The nanobody covered a patch of the DOMON-like domain-containing protein from an unclassified Cyanobium, a surface made of strands, a short helical turn and neighbouring loops, including a proline-rich stretch near the N terminus. All structures and binding effects described here were predicted by computation, and none was measured.

Target sequence: MARHPFELVPFPDPTPTDSTASGPTTALTNPKLTIQGQLSLDPREQGGPALELLIELTTAAGHPGLEALLIPEAQATPGAPRRDGLWEHTCLECFVAPAGQPSYLEFNLCPDGAWNVYALEGYRQGLKPAAGFDALPFDCQRSASALSLSLRCQLPEAWATATAFDWQVSAVLEQRGGLLSYWALRHPAGAADFHARPQWTQASPL

Starting nanobody, numbered sequentially along the chain: QVQLVETGGGLVQPGGSLRLSCTASGFTFDGGSMTWYRQAPGKQRELVAVIKWYSGETNYTDSVRGRFTISRDNTKNMVYLQMNSLKPEDTAVYYCNVDFGGSWGQGTQVTVSS

This is the structural model for those sequences.
């Protein structure tokens, strides 16, 4: 069973003249915020591989912690249905596809328990709710200094014969005032674009 | 590449109004937010208003709430800032930005003076 550790990096702020801090950079791109985790893809005797995803967002002890973030509160809606638009607020995301295949899944996981899984036919093409996902159980726990999320689910049966996968992990963090910051394994030049397949981790074997 | 063009600035008297426009091109609007920022001489650039592209939800800094209105036209890829009851403290260069894009336009000057 291969585990793939990762750390997310923030999309850099544009700076027209001098410092990285001179613009409207109140986003949590400062060095006190870390988003780390691990991903594994485990083959199954039947059906598609099992996806495990662990993400932890932490701040250093003695600093303001997560108070600058707007993190949706959970628990009023157990077993929540799919919801669109989760990326406009704090949202953890995962993209996964068999290596060499243009189609992929996008997982959106909100700390309040809301979720969606989209199927795409290619780069930003043909987006629709993915079949085979009636529920998406994941655990999300929060303290003053950490937000952690764990997901375990089975990928589609059509992927049972795939031997390697491309994947991306990303986050959208909303701060007070509504400003969003964008985090991923890597970003393409010029924009935060989580769908940009060249920036994913390529061809991870099972 | 994202390109942003701000227009609509000018000289107005206190209590006056202006409407700023921002044309955005070079990307597909599929999520995120559009923002207005401003920078007065000798000061840091500050957030003014945010609009969420998908839902239309808005947020404002306290000093402009109730006086300024951010809006969007998805069919024209445009964002607007209606500024009413202008004060000398609103004098600044105003910039629009997309949170997921990496560039700034040249901005549009707003001067509030009697």
């Amino acid at each position: 069973m291969a585990r793939h550790p990762f750390e997310l990096v923030p999309f850099p702020d544009p700076t027209p003249t001098d410092s990285t801090a001179s613009g409207p950079t109140t986003a949590l791109t400062n060095p006190k915020l870390t988003i780390q985790g691990q991903l594994s893809l485990d083959p199954r005797e039947q059906g598609g591989p099992a996806l495990e995803l662990l993400i932890e967002l932490t701040t250093a002890a003695g600093h303001p912690g997560l108070e600058a973030l707007l993190i949706p509160e959970a628990q009023a809606t157990p077993g929540a249905p799919r919801r669109d638009g989760l990326w406009e607020h704090t949202c953890l995301e995962c993209f996964v596809a068999p290596a060499g295949q243009p189609s992929y899944l996008e997982f959106n996981l909100c700390p309040d328990g809301a979720w969606n899984v989209y199927a795409l036919e290619g780069y930003r093409q043909g987006l629709k709710p993915a079949a085979g996902f009636d529920a998406l159980p994941f655990d999300c726990q929060r303290s003053a200094s950490a937000l952690s999320l764990s997901l375990r689910c089975q990928l589609p049966e059509a992927w049972a014969t795939a031997t390697a996968f491309d994947w991306q992990v990303s986050a959208v963090l909303e701060q007070r005032g509504g400003l969003l910051s964008y985090w991923a394994l890597r970003h393409p030049a010029g924009a935060a674009d989580f769908h940009a397949r060249p920036q994913w981790t390529q061809a991870s074997p099972l | 590449q994202v390109q942003l063009v701000e227009t609509g600035g000018g000289l107005v008297q206190p209590g006056g109004s202006l409407r700023l426009s921002c044309t955005a091109s070079g990307f597909t609007f599929d999520g995120g937010s559009m923002t207005w920022y401003r920078q007065a001489p000798g000061k840091q650039r500050e957030l003014v208003a945010v609009i969420k592209w998908y839902s239309g939800e808005t947020n404002y800094t306290d000093s402009v709430r109730g006086r300024f209105t951010i809006s969007r036209d998805n069919t024209k890829n445009m964002v607007y800032l209606q500024m009413n009851s202008l004060k000398p403290e609103d004098t600044a260069v105003y910039y629009c930005n997309v949170d997921f894009g990496g560039s700034w336009g040249q901005g549009t000057q707003v001067t509030v003076s009697s």

In the starting model, the binder's CDR2 gripped the target's helical turn around E88, and its K52 also formed a salt bridge with target E174. CDR3 lay against target Y182 and the loop carrying A192, while CDR1 reached target R124.

The first mutant changed N to K at position 97 and F to I at position 100, both in CDR3. N97 had made no consistent contact, while F100 rested on target Y182 and shared a backbone hydrogen bond with A192. The mutant was a better predicted binder and became the current lead. K97 formed a salt bridge with target D13 and I100 kept the phenylalanine's contacts, although binder G102 and W104 lost hydrogen bonds. The new charge pair was a plausible source of the gain, but neither replacement was tested alone.

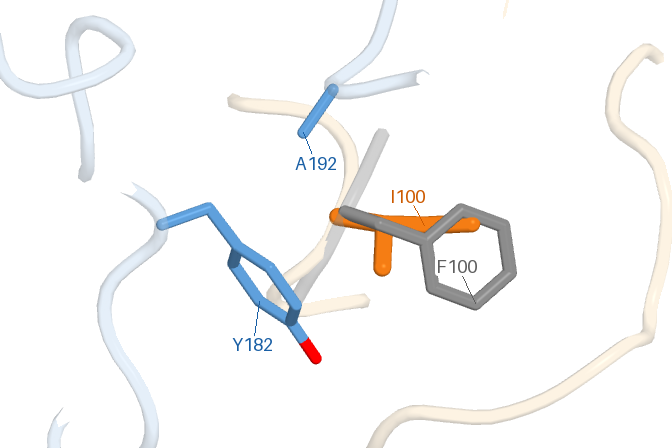
F to I at position 100 beside target Y182 and A192, with the old side chain gray, the new one orange and target residues blue. These views use one predicted model apiece and draw its polar contacts as dashes; only those that persist from model to model count as bonds in the text.

Next came D to E at position 30 in CDR1 and V to Q at position 50 in CDR2. D30 had formed a salt bridge with target R124, and V50 had grazed target G177, G178 and L179. This mutant came out far behind in the prediction. It could not be placed reliably on the target, so there were no contacts to explain why.

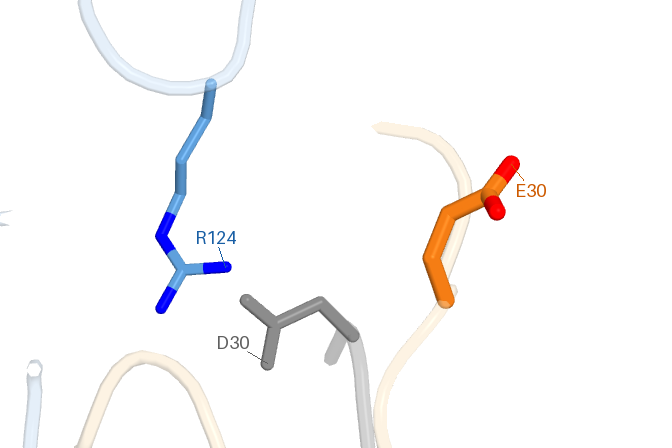
D to E at position 30, with target R124.

In CDR3, K to H at position 97 was paired with D to Y at position 99. K97 had bridged to target D13, and D99 had lain against target Y182 and hydrogen-bonded to it. The modelled interface deteriorated sharply. H97 found no lasting partner, and Y99 touched Y182 and A192 without the hydrogen bond, while binder I100 lost Y182. Losing polar anchors and crowding the loop probably both hurt.

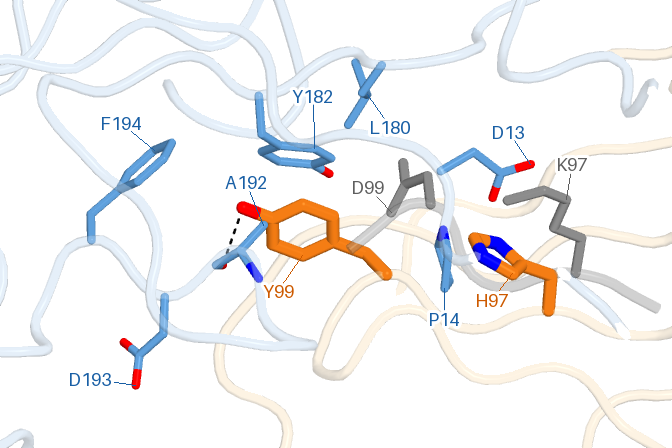
D to Y at position 99 and K to H at position 97, with target D13, P14, Y182 and A192.

The following mutant carried T to I at position 28 in CDR1 and Y to W at position 54 in CDR2. T28 had no regular partner, whereas Y54 lay across target D84, G85, W87 and E88, with a backbone hydrogen bond to E88. It came out ahead in the prediction and became the current lead. I28 stayed unengaged and W54 kept the same partners, while binder framework residues G42, Q44 and R45 reached target S22, A21 and P16. The broader ring may have covered the turn better, though its contribution was not isolated.

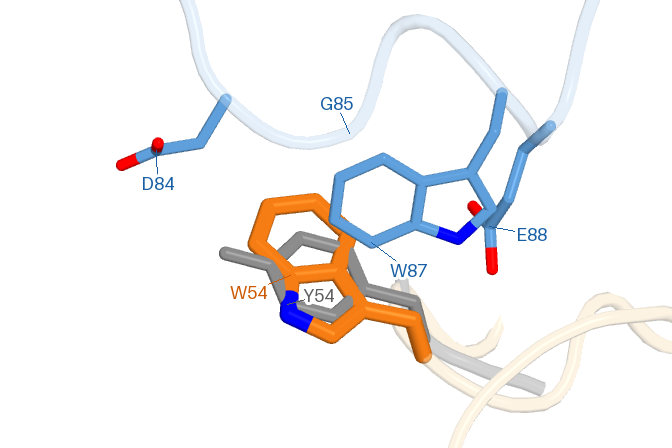
Y to W at position 54, with target D84, G85, W87 and E88.

E to Y at position 57 in CDR2 was then combined with I to Y at position 100. E57 had hydrogen-bonded to target H89 while sitting near the like charge of E174, and I100 had contacted Y182 and A192. The result was a much poorer predicted binder. Y100 preserved its contacts, but Y57 engaged nothing, and binder K52 lost target L180. Any relief of charge repulsion was apparently outweighed.

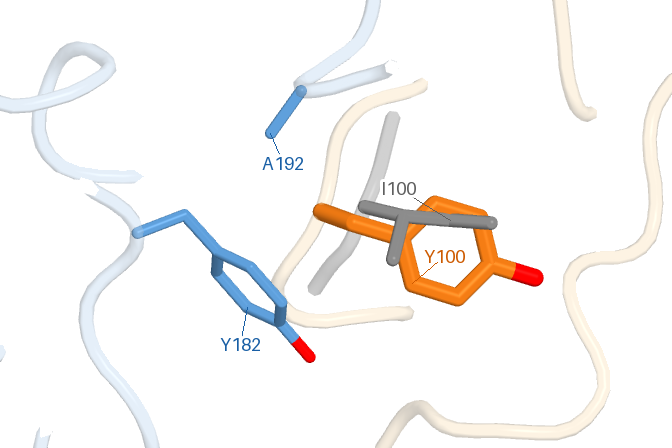
I to Y at position 100, with target Y182 and A192.

Another mutant changed G to L at position 31 in CDR1 and G to Y at position 102 in CDR3. G31 had only brushed target W87, and G102 had skimmed F11 and P14. The modelled interface deteriorated. L31 still scarcely reached W87, while Y102 settled against target F11, P12 and D13, and binder G42 and Q44 lost contacts. The added bulk may have changed how the nanobody sat.

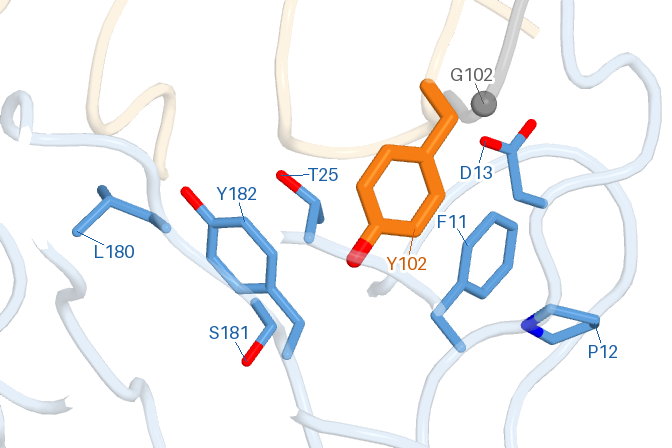
G to Y at position 102, with target residues including F11, P12 and D13.

S to R at position 55 in CDR2 was tested alone. The serine had hydrogen-bonded to target E88 through both backbone and side chain. The mutant came out behind in the prediction. R55 kept the backbone bond, but its side chain bonded to the backbone of target D84 instead and approached R83, whose positive charge probably repelled it.

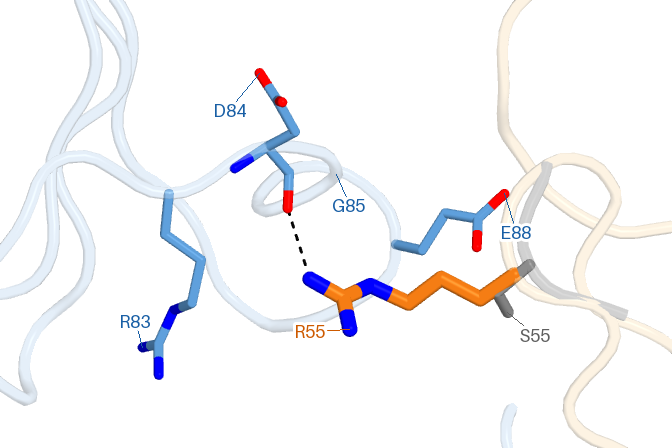
S to R at position 55, with target R83, D84, G85 and E88.

The same serine, with its bonds to target E88, was also changed from S to N at position 55. This gave a far poorer predicted binder. N55 retained both kinds of hydrogen bond and pressed against E88, while binder G42 and Q44 lost contacts. The local bonding did not explain the drop, though the site may have had little room for a larger residue.

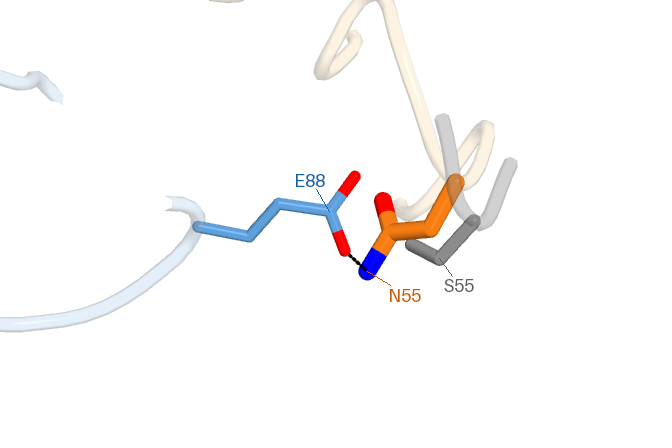
S to N at position 55, with target E88.

W to L at position 54 came with I to W at position 100. W54 had covered the target from D84 to E88, and I100 had met Y182 and A192. The prediction was essentially unchanged, and the current lead stayed. The pose shifted, with L54 touching only E88 and W100 keeping only the backbone bond to A192. New contacts from binder F27 to target A191 and D193 may have compensated.

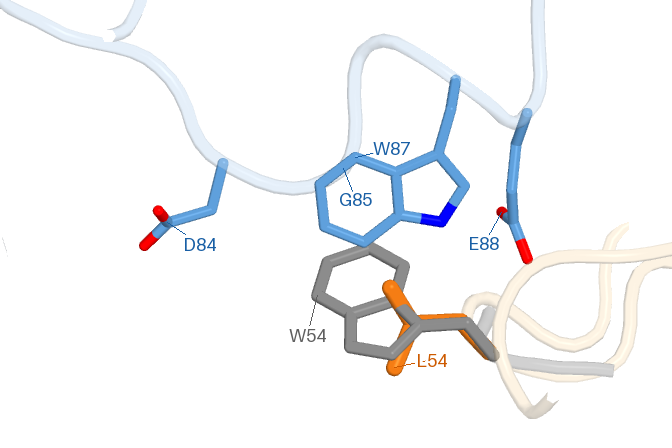
W to L at position 54, with target D84, G85, W87 and E88.

In CDR1, S to V at position 33 replaced a residue that had lightly touched target L180 and Y182. The modelled interface improved, making this mutant the current lead. V33 nestled against L180, and the gain came even though binder K52 lost that leucine and E57 lost its bond to H89. A small hydrophobic side chain probably suited the nonpolar strand surface better than a hydroxyl.

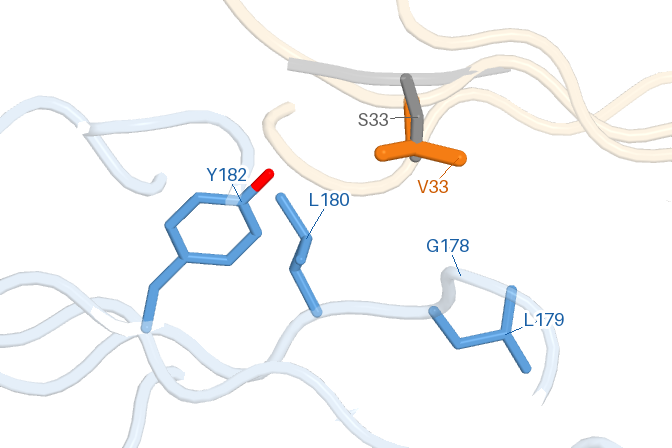
S to V at position 33, with target G178, L179, L180 and Y182.

The next pair was D to Y at position 30 and W to R at position 54. By then D30 only grazed target W87, while W54 still spanned the helical turn. The mutant came out about level in the prediction and was not kept. Y30 lay against target R124 and D193 and bonded to the backbone of A192, and R54 kept all the tryptophan's partners except D84. Either both positions were tolerant, or a gain offset a loss.

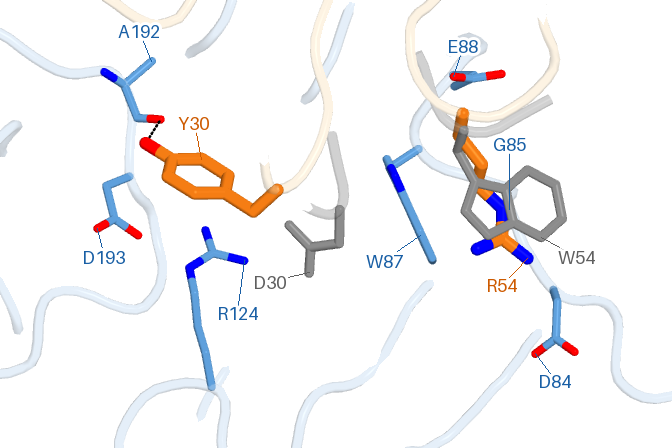
W to R at position 54 and D to Y at position 30, with target residues including W87, E88, R124 and D193.

V to S at position 33 was combined with D to G at position 99, removing the side chains that met target L180 and Y182, respectively. The mutant fell far behind in the prediction. S33 and G99 made only glancing contacts, and the hydrogen bond to Y182 vanished. Serine had already been the poorer choice at 33, and the glycine likely left the strand less covered still.

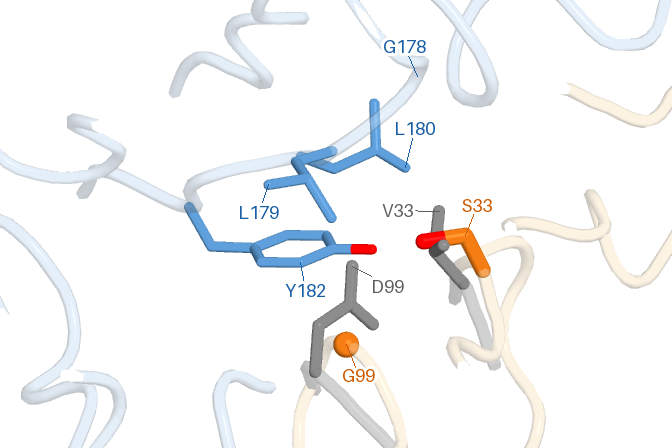
V to S at position 33 and D to G at position 99, with target G178, L179, L180 and Y182.

A further mutant had S to G at position 55 and G to N at position 102. S55 had bonded to target E88, and G102 had brushed F11 and P14. Predicted binding hardly moved, so the current lead remained. G55 kept the backbone bond, binder W53 regained one to E88, and N102 contacted F11 and P14 and bonded to the backbone of P12. Smallness may have mattered more than the hydroxyl at 55, unless N102 masked a loss.

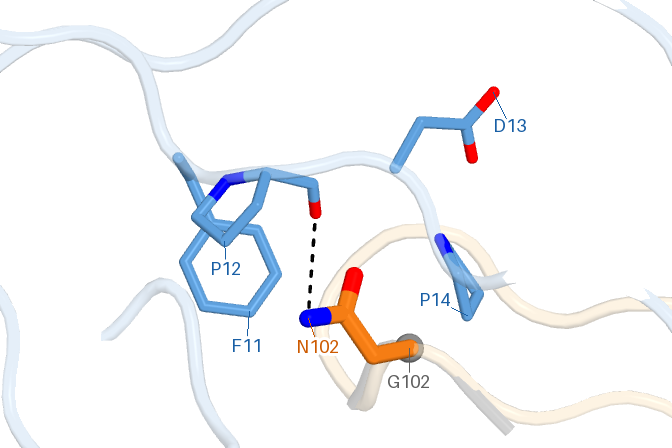
G to N at position 102, with target F11, P12, D13 and P14.

D to V at position 99, made alone, replaced the aspartate that touched and hydrogen-bonded to target Y182. It was a poorer predicted binder. V99 still lay against the tyrosine but could not bond to it, and a new backbone bond from binder G31 to Y182 did not make up the difference. The aspartate's polar contact therefore seemed to matter.

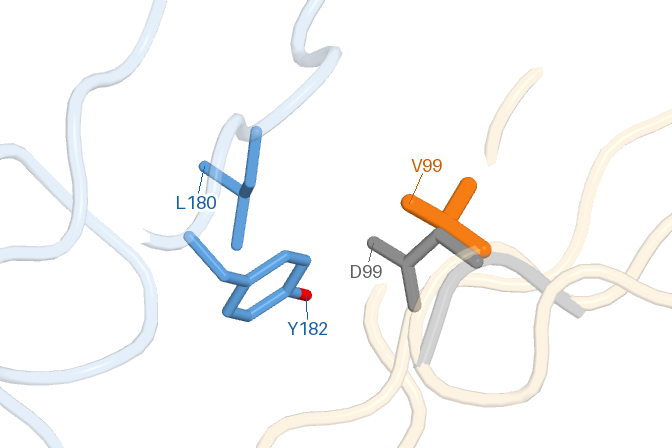
D to V at position 99, with target L180 and Y182.

K to Q at position 97 was tried with I to W at position 100. K97 had paired with target D13 and rested on P14, while I100 had fitted against Y182 and A192. The modelled interface deteriorated. Q97 merely skimmed P14, and W100 retained only its backbone bond. Since W100 had also appeared in a neutral mutant, the lost salt bridge was the likelier cause.

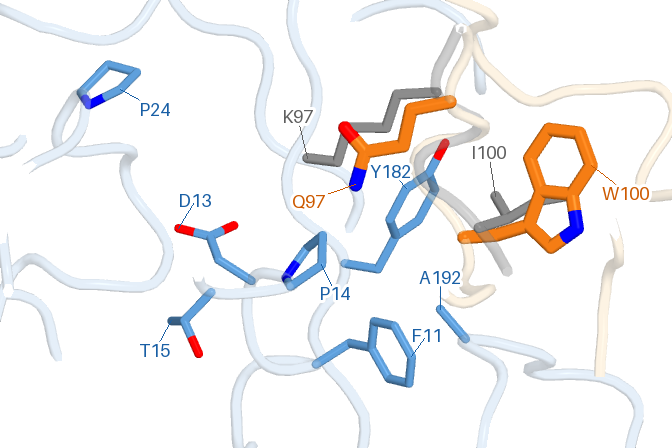
I to W at position 100 and K to Q at position 97, with target residues including D13, P14, Y182 and A192.

The best design overall was the lead that had gained V33, and it also carried I28, W54, K97 and I100. It was a far better predicted binder than the starting nanobody, with a confidently modelled interface.

Final sequence: QVQLVETGGGLVQPGGSLRLSCTASGFIFDGGVMTWYRQAPGKQRELVAVIKWWSGETNYTDSVRGRFTISRDNTKNMVYLQMNSLKPEDTAVYYCKVDIGGSWGQGTQVTVSS

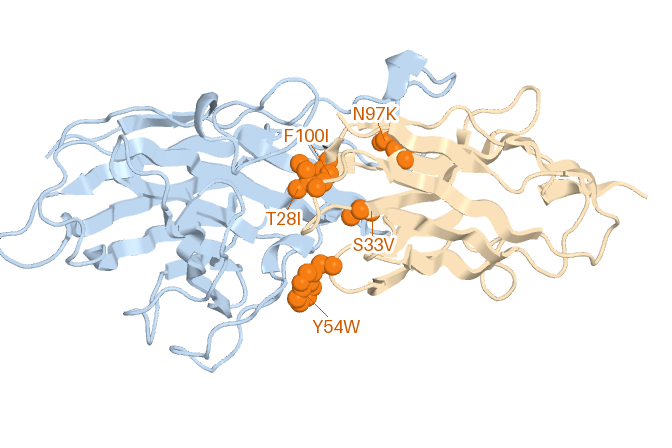
The final complex, with the target pale blue, the binder pale orange and the side chains that differ from the start as orange spheres.

Against this target, the predictions favored a small hydrophobic residue at binder position 33 to meet target L180, an aspartate at 99 to bond to Y182 and, on evidence from paired replacements, a lysine at 97 facing D13. Isoleucine served at 100, where the backbone bond to target A192 survived each change of side chain. Around target E88, the best design used tryptophan at 54, a fairly tolerant position, and serine at 55, along with the untested K52 bridging to E174. The predictions argued against arginine or asparagine at 55 and against giving up the polar contacts at 97 and 99. The pairs E30 with Q50, Y57 with Y100, and L31 with Y102 were also disfavored, although the blame within each remained unresolved.